The target was an ABM domain-containing protein.

Target sequence: MESARLDVLSGREEDFLAAFTEARPLIAVQPGFRSLELRRCLDEGRGSRFLLQVEWETLADHTEGFRRSAEYERWRTLLHPYYSPFPEVEHYGEPVLTA

Starting minibinder: QAFREQMRSARRHIRRLERLLRRMERQARSRSQRRQARQLRRRFRRTKRRLQRLLRRMRQQGGASEEQEQLFWKYYFGLEDIQDDYYLYRHRNQ

Predicted structure:
Amino acid sequence: MESARLDVLSGREEDFLAAFTEARPLIAVQPGFRSLELRRCLDEGRGSRFLLQVEWETLADHTEGFRRSAEYERWRTLLHPYYSPFPEVEHYGEPVLTA
Amino acid sequence: QAFREQMRSARRHIRRLERLLRRMERQARSRSQRRQARQLRRRFRRTKRRLQRLLRRMRQQGGASEEQEQLFWKYYFGLEDIQDDYYLYRHRNQ
Repeated sequence: MESARLDVLSGREEDFLAAFTEARPLIAVQPGFRSLELRRCLDEGRGSRFLLQVEWETLADHTEGFRRSAEYERWRTLLHPYYSPFPEVEHYGEPVLTA
Repeated sequence: QAFREQMRSARRHIRRLERLLRRMERQARSRSQRRQARQLRRRFRRTKRRLQRLLRRMRQQGGASEEQEQLFWKYYFGLEDIQDDYYLYRHRNQ
């Protein structure tokens, strides 16, 4: 699982969501893509923060597949103007515990 | 004016990458690791110098042309590429 905290420019949240909607097909067609969730932070004063979580079949599908694709070039052109700062991406394995 | 926040973000990103790449070079143990670290650090220095020069020009002008904005994003994405290569290096060399 890929996880990224997205800090969107204050006042640009709706423009970001529209751009993200336009960008979704770029990632959805990628080999190894399984699912994507975008959630908005509920904490007071942090409504410009989102959590992006993407499931990939393998880590390489993300890091070597998508990140090196022509679709990724368009993805980052559409979305990076809305971020401040540059997002950090973390990768997580299968659950070690479930309830 | 609209991307002044992005210009500040670029400065923070430069500082962060510089710290990561210095640590990478200090921690390199093999000849192959040292070679990879030096190559990545050279790419970073070139991209950093170009971006810093561009940021200075845009500040002095009080704005950016369309061409300068495109060039800013080219260098900004170059930093992302360097960061990606750093994380790949780290995964290989745990």

Every effect below came from comparing computed structures of the complex, so neither the structures nor the outcomes were measured.

## Design 1

Introducing Phe77 to Leu and Leu88 to Gln gave looser predicted binding than the starting design, which remained the incumbent. The binder's Phe77, on helix 3, had rested against the target's Arg76, Thr77 and His80, whereas Leu88 only grazed the target. The variant had no reliable pose. Losing the flat ring was a plausible cause, but the substitutions were not tested separately.

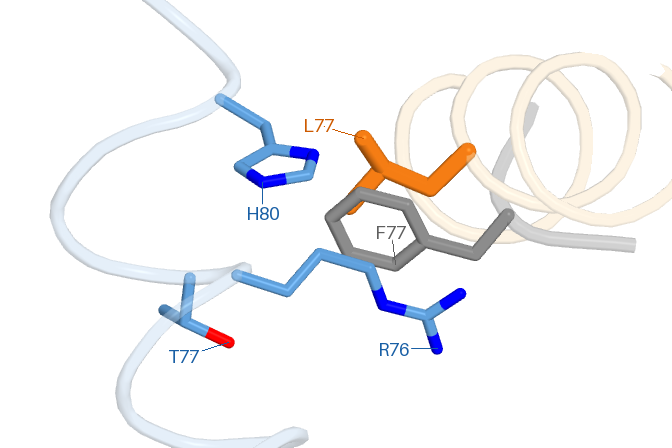
Phe77 to Leu beside the target's Arg76, Thr77 and His80, with the old side chain gray, the new one orange and target residues blue. Throughout, dashed lines are the polar contacts of just the one model drawn; only those that persist from model to model count as bonds in the text.

## Design 2

With Met7 to Arg and Arg15 to Leu, the binder was predicted to hold the target about as firmly as before. Neither of these helix 1 positions made a lasting target contact with either side chain, which probably explained their tolerance. Neither substitution was kept.

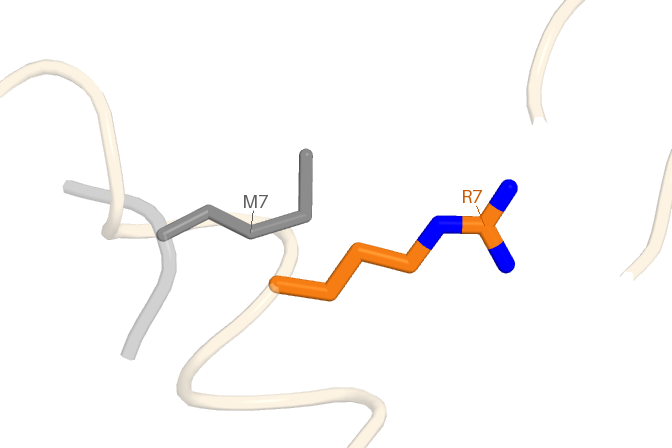
Met7 to Arg, with no target residue near enough to draw.

## Design 3

The Leu88 to Asp variant was predicted to perform on par with the incumbent and was set aside. Leucine had only brushed the target's Thr63 and Arg68, while aspartate formed a salt bridge with its Arg67. The binder's Glu80 lost its own bridge to that arginine, so one charge pair may simply have replaced another.

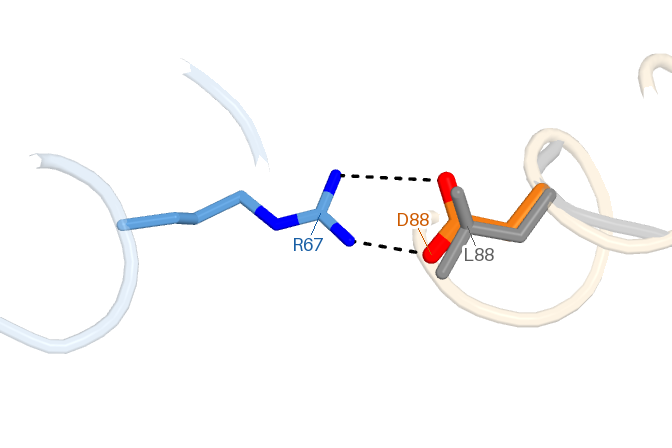
Leu88 to Asp beside the target's Arg67, with the old binder overlaid on the new pose.

## Design 4

Phe77 to Tyr with Asp85 to Ile: a much worse binder in the prediction, and not kept. No dependable pose emerged. Tyrosine added a hydroxyl to the ring that had lain against the target's Arg76, Thr77 and His80, and isoleucine removed a negative charge at the fringe of its Arg68. Crowding or poorer charge matching could have been responsible.

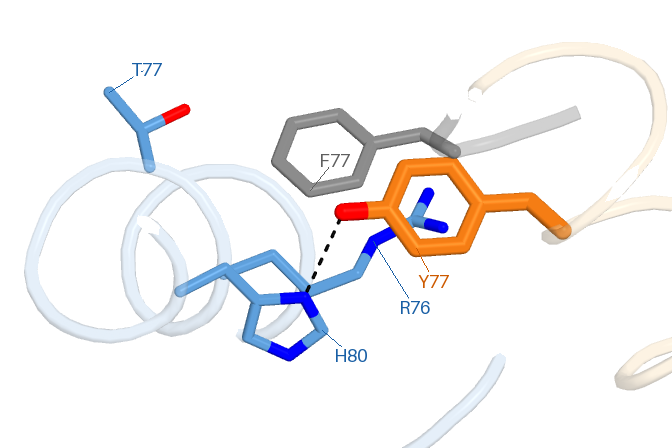
Phe77 to Tyr beside the target's Arg76, Thr77 and His80.

## Design 5

Modelling Arg16 to Phe, Phe77 to His and Glu80 to Asp suggested essentially unchanged binding, and the incumbent stayed. Position 16 lost its salt bridge to the target's Glu88, and His77 packed against the target's Arg76 alone. The shorter Asp80 no longer reached the target's Arg67, His80 or Phe86, but retained the hydrogen bond to Tyr72 and the bridge to Arg76. Preserving a flat ring and an acid beside that arginine may have been enough.

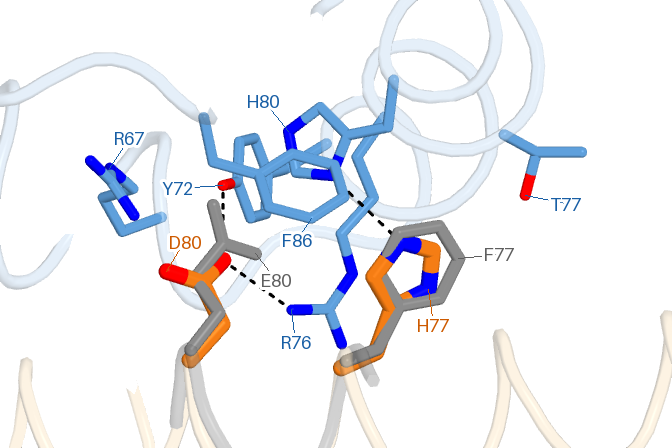
Glu80 to Asp and Phe77 to His among the target's Arg67, Tyr72, Arg76, Thr77, His80 and Phe86.

## Design 6

Introducing Arg16 to Glu left predicted binding steady, and the substitution was not adopted. Reversing this helix 1 charge removed the salt bridge to the target's Glu88, and the glutamate found no regular partner. As in the previous design, that bridge appeared dispensable.

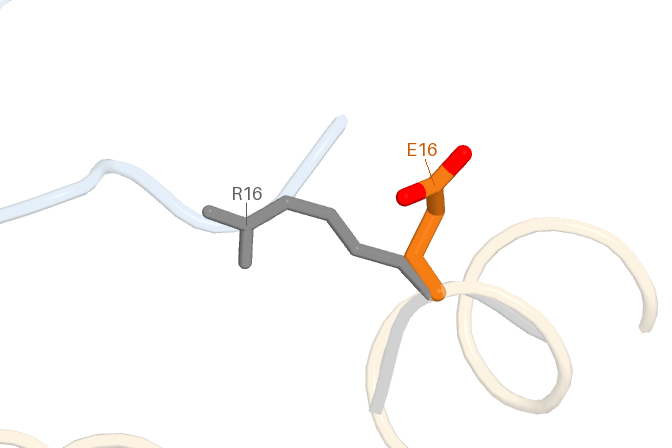
Arg16 to Glu, with the old binder overlaid on the new pose and no target residue near enough to draw.

## Design 7

With Ala2 to Met, the binder was predicted to hold the target more firmly. Alanine, at the start of helix 1, had made no consistent contact. Methionine reached the target's Leu9, Arg12, Pro81 and Tyr82, and its long, flexible, nonpolar side chain probably helped by covering this largely hydrophobic patch. This design became the incumbent.

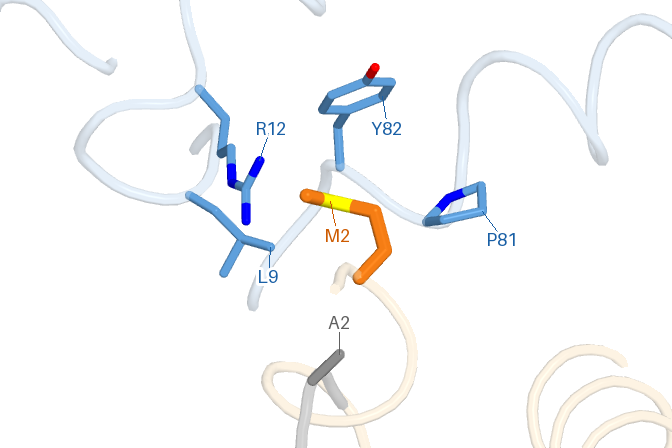
Ala2 to Met among the target's Leu9, Arg12, Pro81 and Tyr82, with the old binder overlaid on the new pose.

## Design 8

The variant combining Ser9 to Arg, Leu79 to Gln and His91 to Arg was predicted to outperform the incumbent, and all three substitutions were carried forward. The binder's Ser9 had by then only skimmed the target's Ser84, whereas Arg9 packed against the target's Leu9. Gln79 lay against the target's Phe86 as leucine had, and Arg91 lightly touched its Leu59 and His91. Elsewhere, the target's Arg67 switched its salt bridge from the binder's Asp85 to Asp84. The gain could not be assigned to any one substitution.

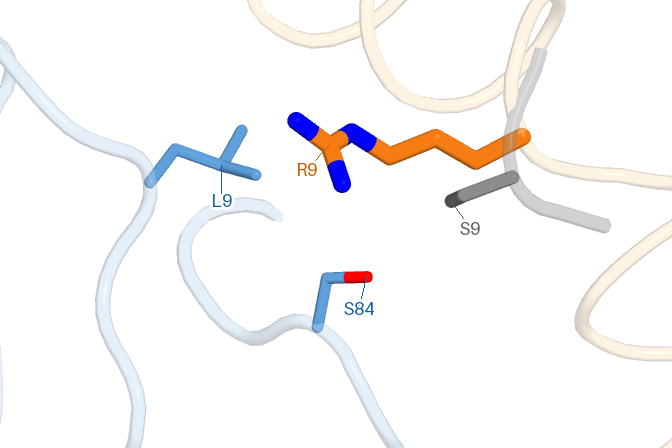
Ser9 to Arg beside the target's Leu9 and Ser84.

## Design 9

Met2 to Leu, Arg9 to Tyr and Asp81 to Ser: a far worse predicted binder, which was discarded. Together they altered the side chain covering the target's Leu9, Arg12, Pro81 and Tyr82, put a rigid ring at position 9, and removed an acid paired with the target's Arg76. Any of these might have mattered, and without a credible pose they could not be told apart.

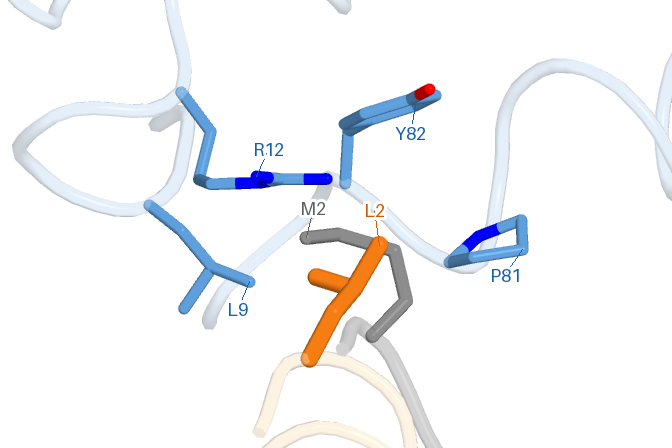
Met2 to Leu among the target's Leu9, Arg12, Pro81 and Tyr82.

## Design 10

Modelling Gln1 to Asp and Met2 to Asn suggested poorer binding, so the incumbent stood. Position 1 lost a marginal contact with the target's Arg12. Asn2 still met the target's Leu9 and Arg12 but no longer Pro81 or Tyr82, and the pose shifted. A short polar side chain probably covered this patch less well than methionine, although Asp1 may have contributed.

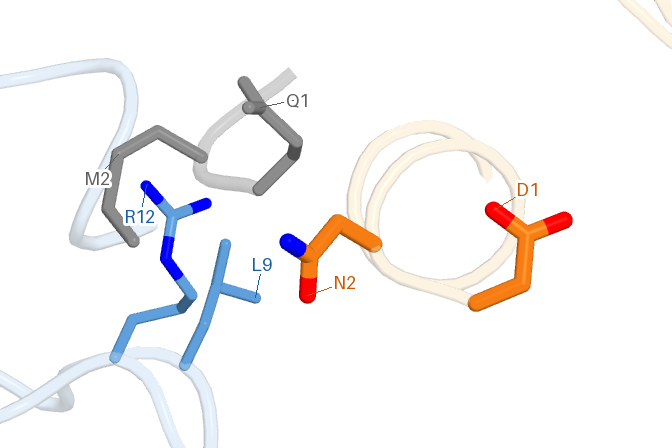
Met2 to Asn and Gln1 to Asp beside the target's Leu9 and Arg12, with the old binder overlaid on the new pose.

## Design 11

Introducing Arg9 to Ser and Leu88 to Asp gave much tighter predicted binding and a new incumbent. The restored serine nestled against the target's Ser84 and Pro85 in place of arginine's contact with its Leu9, and Asp88 again bridged to the target's Arg67. The binder also gained a hydrogen bond from Arg16 to the backbone of the target's Phe86, and another from Tyr87 to the target's Glu88.

A small residue at position 9 may have let helix 1 settle against this loop. However, Asp88 had made little difference in design 3, where Ser9 was also present, so the benefit probably depended on the other substitutions acquired since.

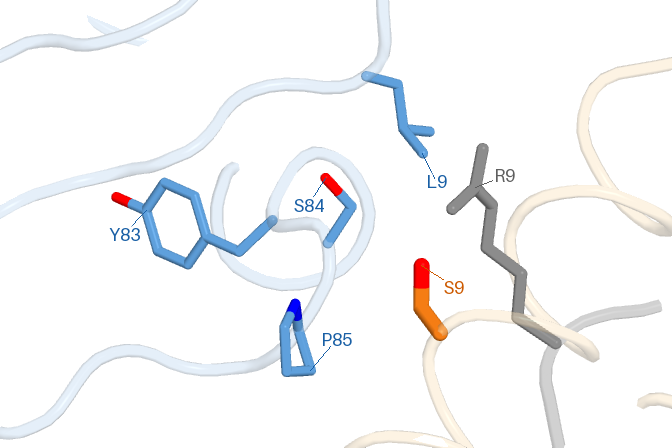
Arg9 to Ser beside the target's Leu9, Tyr83, Ser84 and Pro85.

## Design 12

With Tyr76 to Ala and Gln83 to Met, the binder was predicted to hold the target far less firmly, and both were dropped. Ala76 still touched the target's Phe86, but had much less surface to offer than an aromatic ring. Met83 could not replace glutamine's hydrogen bond to the backbone of the target's Pro87. The binder's Ser9 and His13 also lost contact with the target's Pro85, suggesting a looser grip on the whole loop.

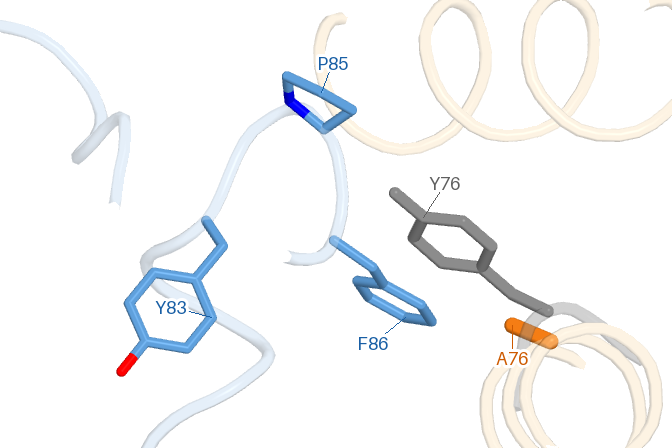
Tyr76 to Ala beside the target's Tyr83, Pro85 and Phe86.

## Design 13

The variant with Glu80 to Val and Asp84 to Leu was predicted to perform far below the incumbent and was not kept. Val80 still packed against the target's Phe86 but gave up the salt bridge to its Arg76 and the hydrogen bond to its His80. Leu84 retained aspartate's contact with the target's Arg67 and added Phe86. Nonpolar packing apparently could not make up for removing two acids from this arginine-rich surface.

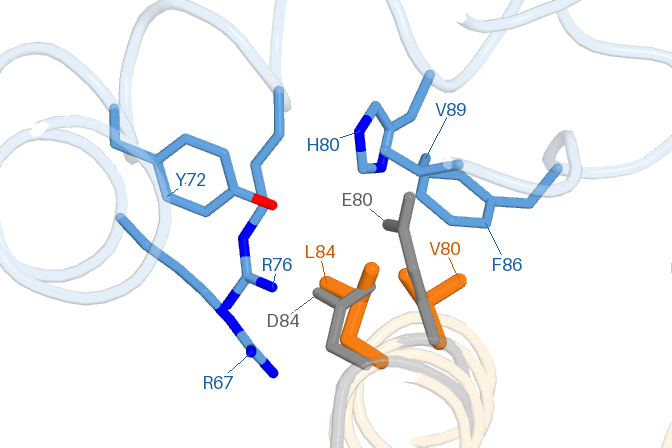
Glu80 to Val and Asp84 to Leu among the target's Arg67, Tyr72, Arg76, His80, Phe86 and Val89.

## Design 14

Asp81 to Phe with Gln83 to Asn: a much worse binder by prediction, leaving the incumbent in place. Phenylalanine could not reproduce the salt bridge to the target's Arg76, and the shorter asparagine may have fallen short of the backbone of its Pro87. These remained inferences, as no trustworthy pose was obtained.

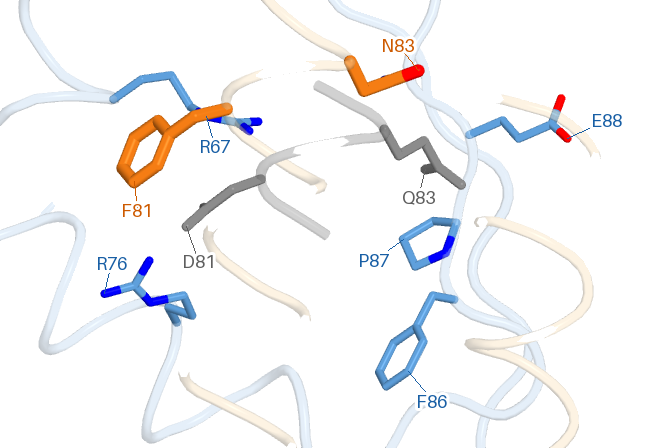
Asp81 to Phe and Gln83 to Asn near the target's Arg67, Arg76, Phe86, Pro87 and Glu88.

## Design 15

Modelling Ser9 to Phe suggested far poorer binding, and serine was retained. The ring packed against the target's Leu9 instead of its Ser84 and Pro85. The binder's His13 lost contact with that proline, and Arg16 lost its hydrogen bond to the backbone of the target's Phe86. Bulk here probably disturbed the fit of helix 1 against the loop. The flexible arginine had been accommodated in design 8, but it too had favored the target's Leu9 and was later replaced.

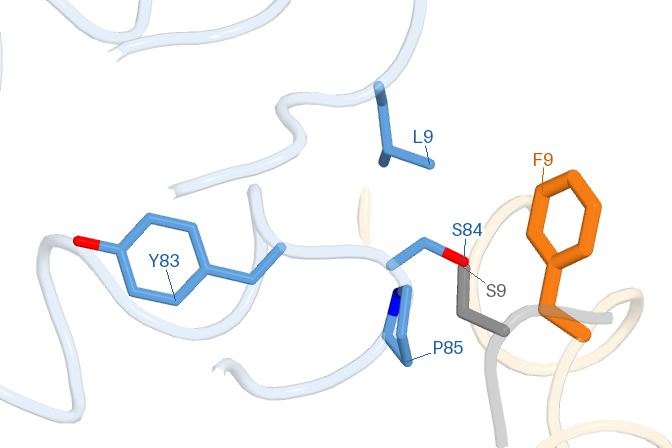
Ser9 to Phe beside the target's Leu9, Tyr83, Ser84 and Pro85.

## Design 16

Introducing Glu80 to Phe gave much looser predicted binding, and the incumbent was unchanged. The ring packed broadly against the target's His80, Tyr83, Phe86 and Pro87, but the salt bridge to Arg76 and the hydrogen bond to His80 were gone. The binder's Ser9 also left the loop. Considered with the aspartate and valine variants, this suggested that the position needed an acid more than extra hydrophobic surface.

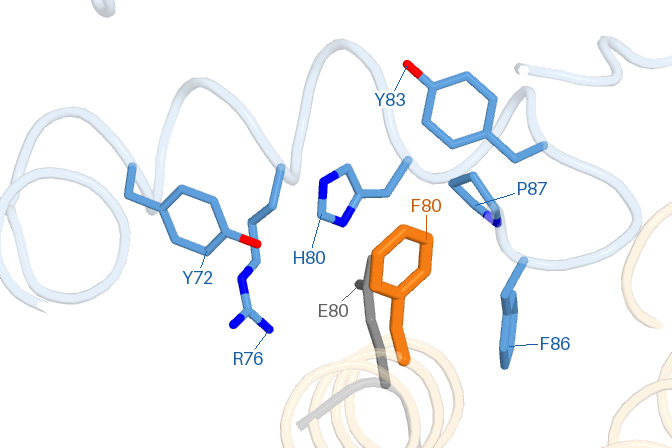
Glu80 to Phe among the target's Tyr72, Arg76, His80, Tyr83, Phe86 and Pro87.

## What the predictions favored

Design 11 was the best overall, with a confidently modelled interface and far better predicted binding than the start. It carried Ala2 to Met, Leu79 to Gln, Leu88 to Asp and His91 to Arg, with position 9 back at serine.

Final sequence: QMFREQMRSARRHIRRLERLLRRMERQARSRSQRRQARQLRRRFRRTKRRLQRLLRRMRQQGGASEEQEQLFWKYYFGQEDIQDDYYDYRRRNQ

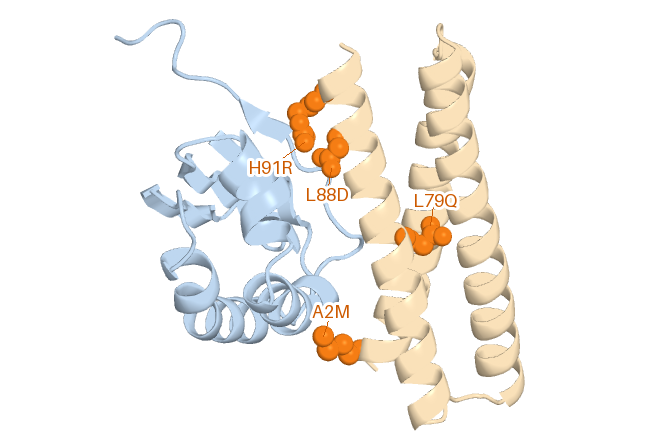
The final complex, with the target pale blue, the binder pale orange and side chains that differ from the start as orange spheres.

On helix 1, the predictions favored a long nonpolar side chain at position 2, covering the target's Leu9, Arg12 and Tyr82, and a small serine at position 9 against its Ser84 and Pro85. Binder positions 7, 15 and 16 tolerated change when tested early on.

On helix 3, they favored acids facing the target's arginines: Glu80 and Asp81 for Arg76, and, in the final context, Asp88 for Arg67. They also favored rings at positions 76 and 77, packed around the target's Phe86 and Arg76, and Gln83 bonded to the backbone of its Pro87. Of these helix 3 preferences, only that for Glu80 was isolated by a single substitution.

The clearest things to avoid were an aromatic ring at position 9 and a hydrophobic residue at position 80. Designs that removed the acid at position 81, altered Gln83 or replaced Met2 also had weaker predicted binding, though always alongside other substitutions.